The target is a glycosyltransferase from Vibrio, possibly a single domain of it.

Target sequence: RFEGLPMAALEAMARGVVVISLKVGRLPDIIQTGNNGFIADDVPALALNLQHWMAMEKSQQERIRENARQTIVEQFSTESVIPVLLTQ

Starting minibinder sequence: MSDEIEVEFPDKKVKVAAPSPDVLYVTFDGDVVIVIFDKGSSFKAAREILEALKKIVEEEDEEES

Predicted complex (target, then binder):
Amino acid sequence: RFEGLPMAALEAMARGVVVISLKVGRLPDIIQTGNNGFIADDVPALALNLQHWMAMEKSQQERIRENARQTIVEQFSTESVIPVLLTQ
Amino acid sequence: MSDEIEVEFPDKKVKVAAPSPDVLYVTFDGDVVIVIFDKGSSFKAAREILEALKKIVEEEDEEES
């Protein structure tokens, strides 16, 4: 199931919206910084991640958004959860 | 005051909304980012994040003079 995974993060990733987060619950288990989102240890590091994202070229931003979507599809596609998230 | 905070960057306008105590939506250039942090005061955390961002930007601009 989704124990320890914030639903807002799962919904965002499924829609291709980047997640920039602290180490909340099990998010570090599914987000690899620089690949499909960003995980930080504290607020100053989170702000650096946000600045880095904002300065990133659009093509790289698109790649990370697609990676986030694919993470949800690959890790949850065999369950009914993905259809529920996408139909919201 | 609403649950939105607006901060201006040199070439961007950033808006922050707090739909829940542990989530922020940061909107810039027609883009949206979800920020997730410890359960608590989302507006307090948003102010801290935005202030840290402004400090980083200001440090980069210090070389211009």
């Amino acid at each position: 199931r989704f124990e320890g995974l914030p639903m807002a993060a799962l919904e965002a990733m499924a829609r291709g919206v980047v997640v920039i987060s602290l180490k909340v619950g099990r998010l570090p288990d599914i987000i690899q910084t620089g690949n499909n989102g960003f995980i930080a240890d504290d607020v100053p590091a989170l702000a650096l991640n946000l600045q880095h994202w904002m300065a990133m070229e659009k093509s790289q931003q698109e790649r990370i958004r697609e990676n986030a979507r694919q993470t949800i599809v690959e890790q949850f596609s065999t369950e009914s959860v993905i259809p529920v998230l996408l139909t919201q | 005051m609403s649950d939105e905070i607006e901060v201006e960057f040199p070439d961007k306008k950033v808006k922050v909304a707090a739909p829940s105590p542990d989530v922020l939506y940061v909107t810039f250039d027609g883009d949206v980012v979800i920020v997730i942090f410890d359960k608590g005061s989302s507006f307090k955390a948003a102010r801290e994040i935005l202030e840290a961002l402004k400090k980083i930007v200001e440090e980069e601009d210090e070389e211009e003079s």

All structures and binding outcomes described here are computational predictions, not measurements.

The first step, V23F, I34M, E48R and E60S in the binder, is predicted to be neutral. Met34 keeps its backbone hydrogen bonds to target Val18 and Ile20 while trading a contact with Val17 for Ala8 and Val19. Phe23 settles against target Ala8 and Arg48 against target Val43, but binder Ile36 and Ile49 each lose some packing. Gains and losses may cancel, and the starting design remains the incumbent.

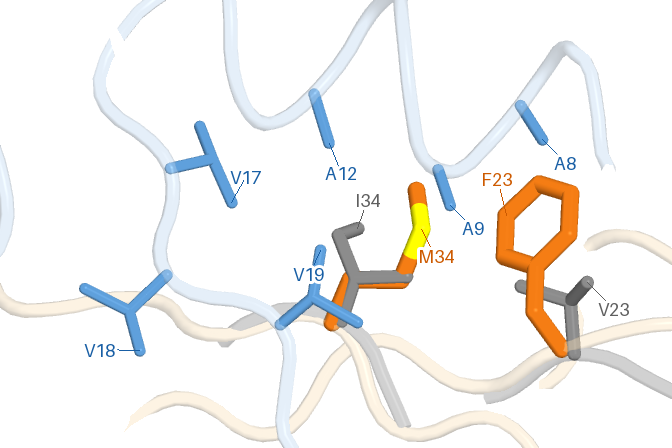
I34M and V23F near target Ala8, Ala12 and Val19, with old side chains gray, new ones orange and target residues blue. These views use one predicted model apiece and draw its polar contacts as dashes; the text follows the consensus of the predictions, so the two can differ.

With V14F, I36A and I49Y, computed binding goes down sharply. No reliable complex is predicted, so the new contacts are unknown. In the incumbent, Ile36 on binder strand 4 nestles among target Pro6, Ala9, Ser21, Val24 and Leu27. Alanine would probably underfill this largely nonpolar pocket, although either new aromatic could also interfere.

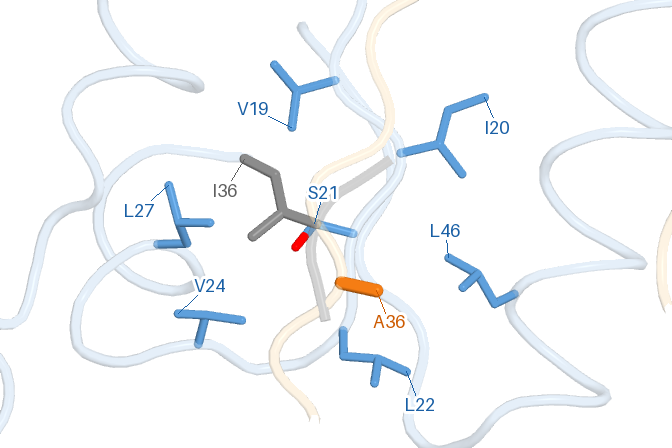
I36A beside target Ser21, Leu22, Val24 and Leu27.

The next step, V32E with F37V, is predicted to be beneficial and gives a new incumbent. Loop residue Val37 rests on target Leu22 as phenylalanine did, and Glu32 only grazes target Val17. Binder Glu48 gains target Val43, while binder Ile34 loses target Val17. These small shifts do not clearly explain the improvement.

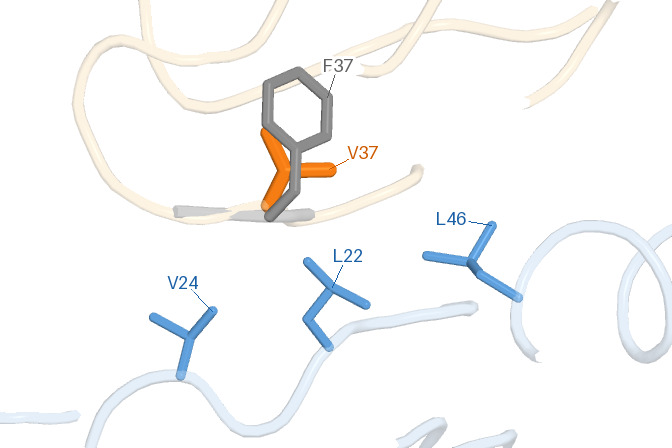
F37V beside target Leu22, Val24 and Leu46.

Adding V23T, V35M, I49L and V57G ranks higher, and all are carried forward. On strand 4, Val35 reached only target Leu46, whereas Met35 also reaches target Ile20 and Leu50. Its longer, flexible side chain plausibly fills the space between the target's strand and helix, though its effect is not isolated. In the binder helix, Leu49 preserves contacts with target Leu46 and Ala47.

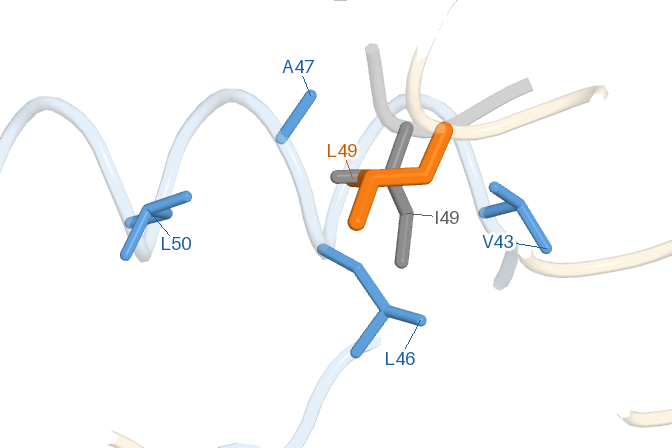
I49L facing target Val43, Leu46, Ala47 and Leu50.

I36W, V37I, E48H and I56S together are expected to hurt greatly. Trp36 retains most neighbors of the isoleucine but loses target Leu27. Along the binder helix, His48 leaves target Val43, and Ser56 gives up close packing against target Ala47, Leu48 and Gln51. A poorly fitting ring, a loosened helix or both could be responsible.

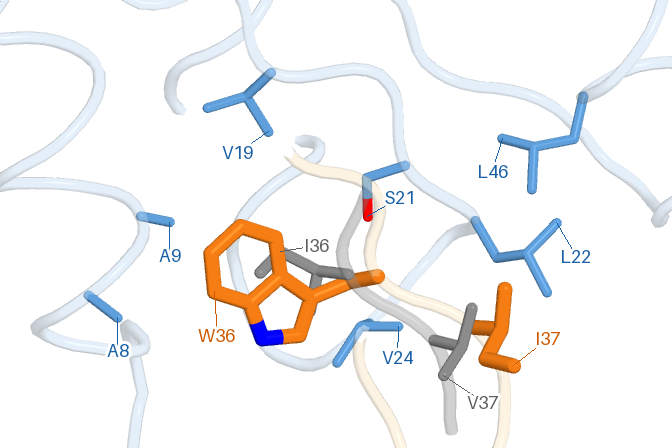
I36W and V37I near target Ala8, Ala9, Leu22 and Val24.

The combination E32Y, V33Y and A45I ranks far lower. Binder Val33 sits among target Val18, Ile20 and Leu50; tyrosine loses the latter two and hydrogen-bonds to target Trp53, which loses its bond to binder Asp31. A large polar ring may fit this aliphatic patch badly, and the new contact of Ile45 with target Val43 does not rescue the variant.

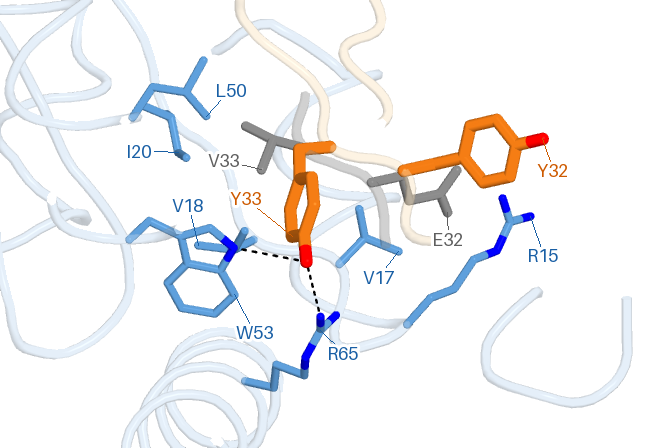
V33Y and E32Y near target Val17, Val18, Ile20 and Trp53.

D31F with L49E is predicted to be strongly deleterious, and the binder can no longer be placed with confidence. Phenylalanine cannot reproduce the salt bridge from Asp31 to target Arg65 or the hydrogen bond to target Trp53. Glutamate would put a charge against target Leu46 and Ala47, where shedding its water is probably costly. Either change could account for the loss.

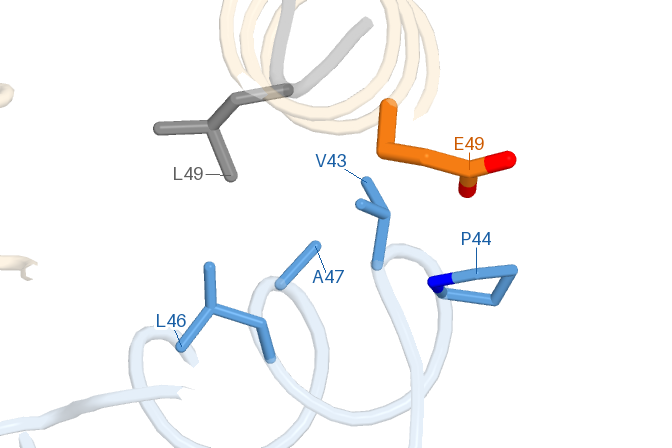
L49E facing target Val43, Pro44, Leu46 and Ala47.

With V16I, D38R, K39P and I56L, computed binding goes up, and this variant becomes the incumbent. Leu56 stays on target Ala47 and Leu48, though not on Gln51. Arg38 merely brushes target Leu22 and Val24, and neither Ile16 nor Pro39 touches the target consistently. The contacts offer no evident reason for the gain; proline might stiffen its loop.

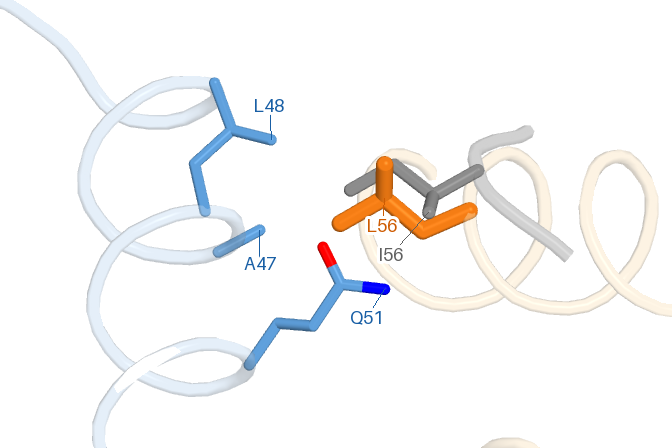
I56L beside target Ala47, Leu48 and Gln51.

The step pairing V33I with L53V is inferior by the score. Ile33 adds target Trp53 to its neighbors, but Val53 scarcely reaches target Ala47 and Leu50, against which leucine lay snugly. Shortening this helix side chain may cost more than the larger strand residue returns.

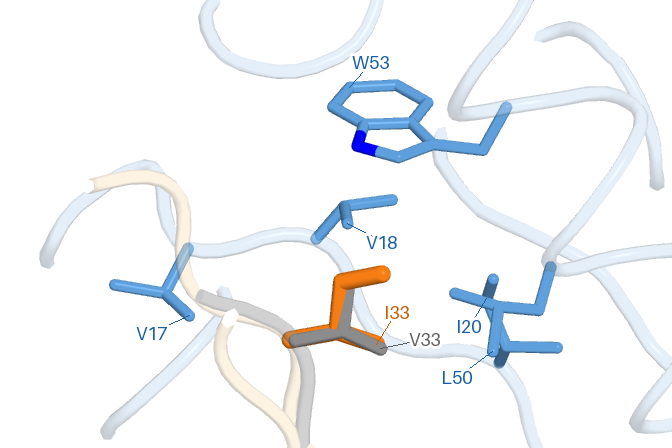
V33I among target Val18, Ile20, Leu50 and Trp53.

F28V, V33I and L53V together rank lower than the incumbent. On binder strand 3, Phe28 covered target Leu50, Trp53 and Met54, while valine keeps only Met54. Ile33 now contacts the uncovered residues, but Val53 again falls short of the target helix.

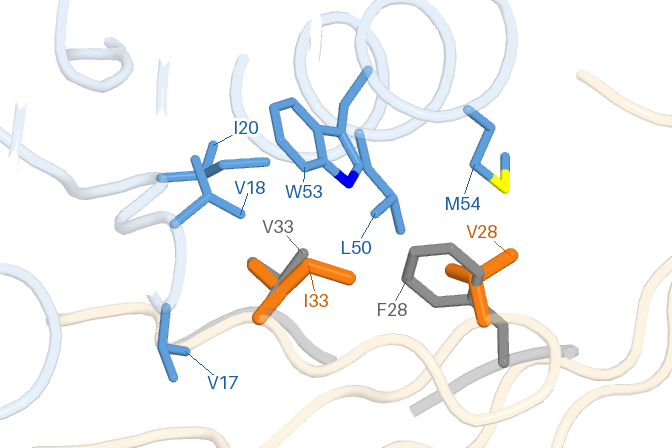
V33I and F28V near target Leu50, Trp53 and Met54.

F28V and V33I on their own are predicted to be neutral, so the incumbent stands. Ile33 again meets target Leu50 and Trp53, perhaps offsetting the missing ring. This variant differs from the preceding one only in retaining binder Leu53, which identifies L53V as the harmful mutation in that background.

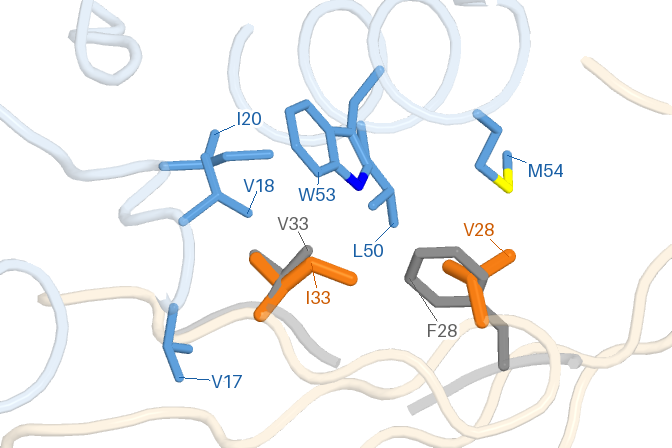
V33I and F28V with target Val18, Ile20, Trp53 and Met54.

F9W, D31E, V33F and L53G are jointly expected to hurt badly. Glu31 keeps the salt bridge to target Arg65 but not the bond to Trp53, and both new aromatics find nonpolar partners. Gly53 has no side chain to offer target Ala47 and Leu50, and binder Leu49 and Leu56 also lose contacts. Glycine may both leave a cavity and weaken the helix, though the other mutations could contribute.

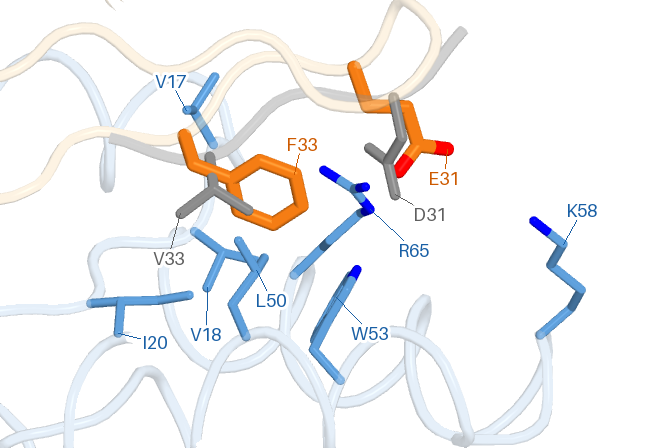
V33F and D31E near target Ile20, Trp53 and Arg65.

With S20A, A52T and L53V, computed binding goes down. Ala20 makes no lasting contact, and Thr52 fits against target Pro44 and Ala47 more closely than alanine did. Val53, however, loses target Leu50 and only skims Ala47. Given the earlier comparison, it is the likeliest cause.

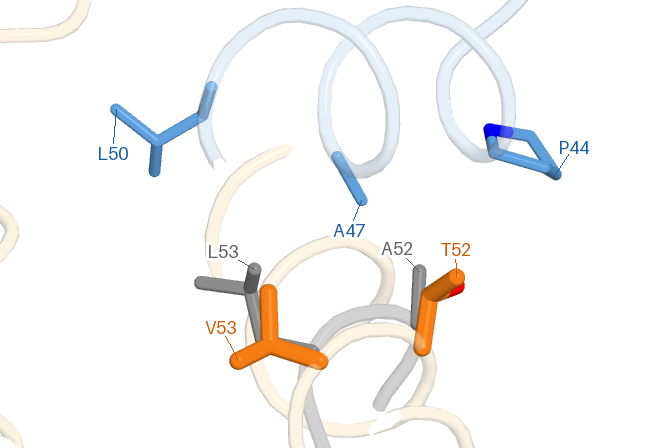
A52T and L53V facing target Pro44, Ala47 and Leu50.

V33I with A52N is predicted to be deleterious. Asn52 meets target Pro44 but not Ala47, and its amide may suit that nonpolar surface poorly. Ile33 gains target Leu50 and Trp53 while binder Phe28 loses target Leu50, so competition between these side chains is another possibility.

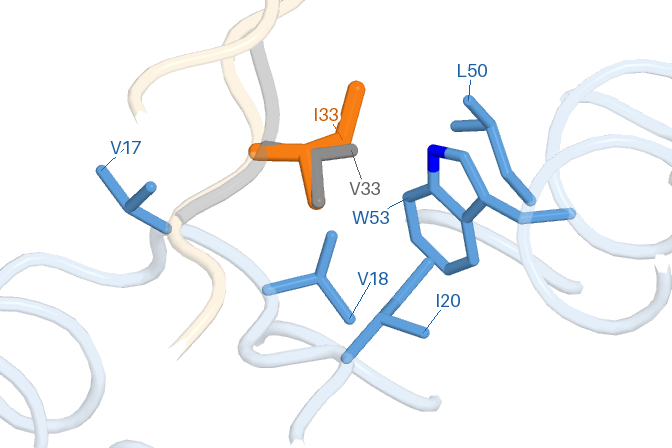
V33I near target Val17, Val18, Leu50 and Trp53.

The step combining D31E and M35I ranks lower. Glu31 pairs with target Lys58 in place of the aspartate's links to Arg65 and Trp53. Ile35, branched near the backbone like the original valine, holds target Leu46 but loses Ile20 and Leu50. This fits a need for methionine's reach, although the two effects cannot be separated.

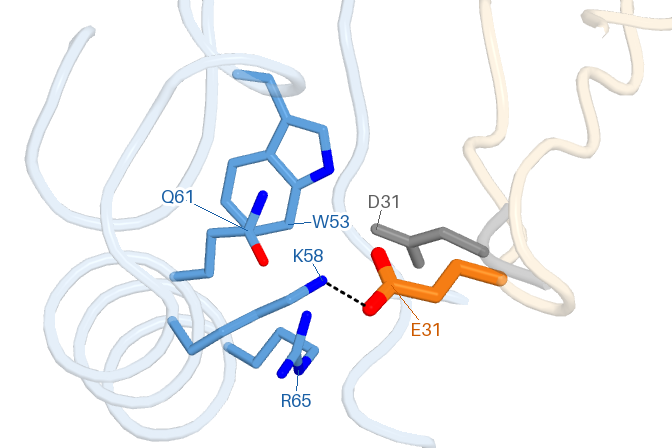
D31E near target Trp53, Lys58 and Arg65.

F28V, L50A and A52T together are expected to help, and all are kept. Thr52 lies against target Pro44 and Ala47, this time with binder Leu53 intact, and Ala50 makes no consistent target contact. Val28 retains only target Met54, while binder Val33 regains target Leu50. Binder Asp31 loses its links to target Trp53 and Arg65, but binder Glu32 forms a salt bridge with target Arg15. The threonine packing and the new ion pair are plausible contributors, neither tested alone.

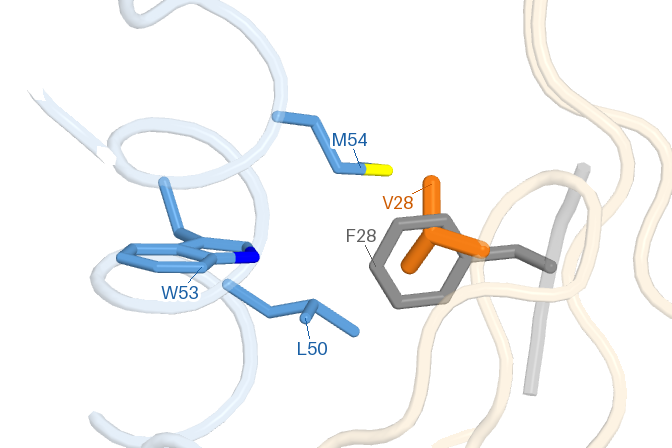
F28V beside target Leu50, Trp53 and Met54.

This incumbent is the best design overall, ranking far higher than the start and having a confidently predicted interface. It carries V16I, V23T, F28V, V32E, V35M, F37V, D38R, K39P, I49L, L50A, A52T, I56L and V57G.

Final sequence: MSDEIEVEFPDKKVKIAAPSPDTLYVTVDGDEVIMIVRPGSSFKAARELAETLKKLGEEEDEEES

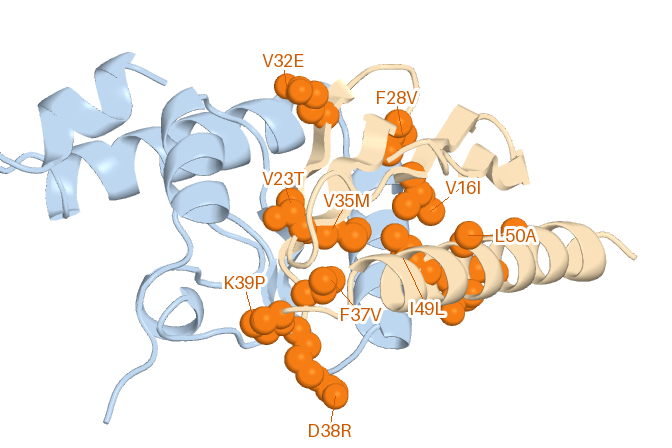
The final complex, with the target pale blue, the binder pale orange and side chains that differ from the start as orange spheres.

The predictions favor a binder that pairs a strand with the target backbone and lays a nonpolar helix face alongside it. On the strand, Ile34 and Ile36 make backbone hydrogen bonds to target Val18, Ile20 and Leu22. The preferred side chains are a compact aliphatic one at 33, a long, flexible methionine at 35, and isoleucine at 36 for the pocket around target Pro6, Ala9 and Leu27. Valine suffices at 28 and 37. On the helix, leucines at 49, 53 and 56 cover the target surface from Leu46 to Gln51, with the clearest evidence for Leu53, and threonine at 52 extends the packing to target Pro44. Acidic residues suit the rim, where binder position 31 or 32 can pair with a target arginine.

The predictions disfavor shortening binder Leu53. Less certainly, because these mutations came in groups, they also argue against alanine or tryptophan at 36, aromatics at 33, tyrosine or glutamate at 49, asparagine at 52 and serine at 56.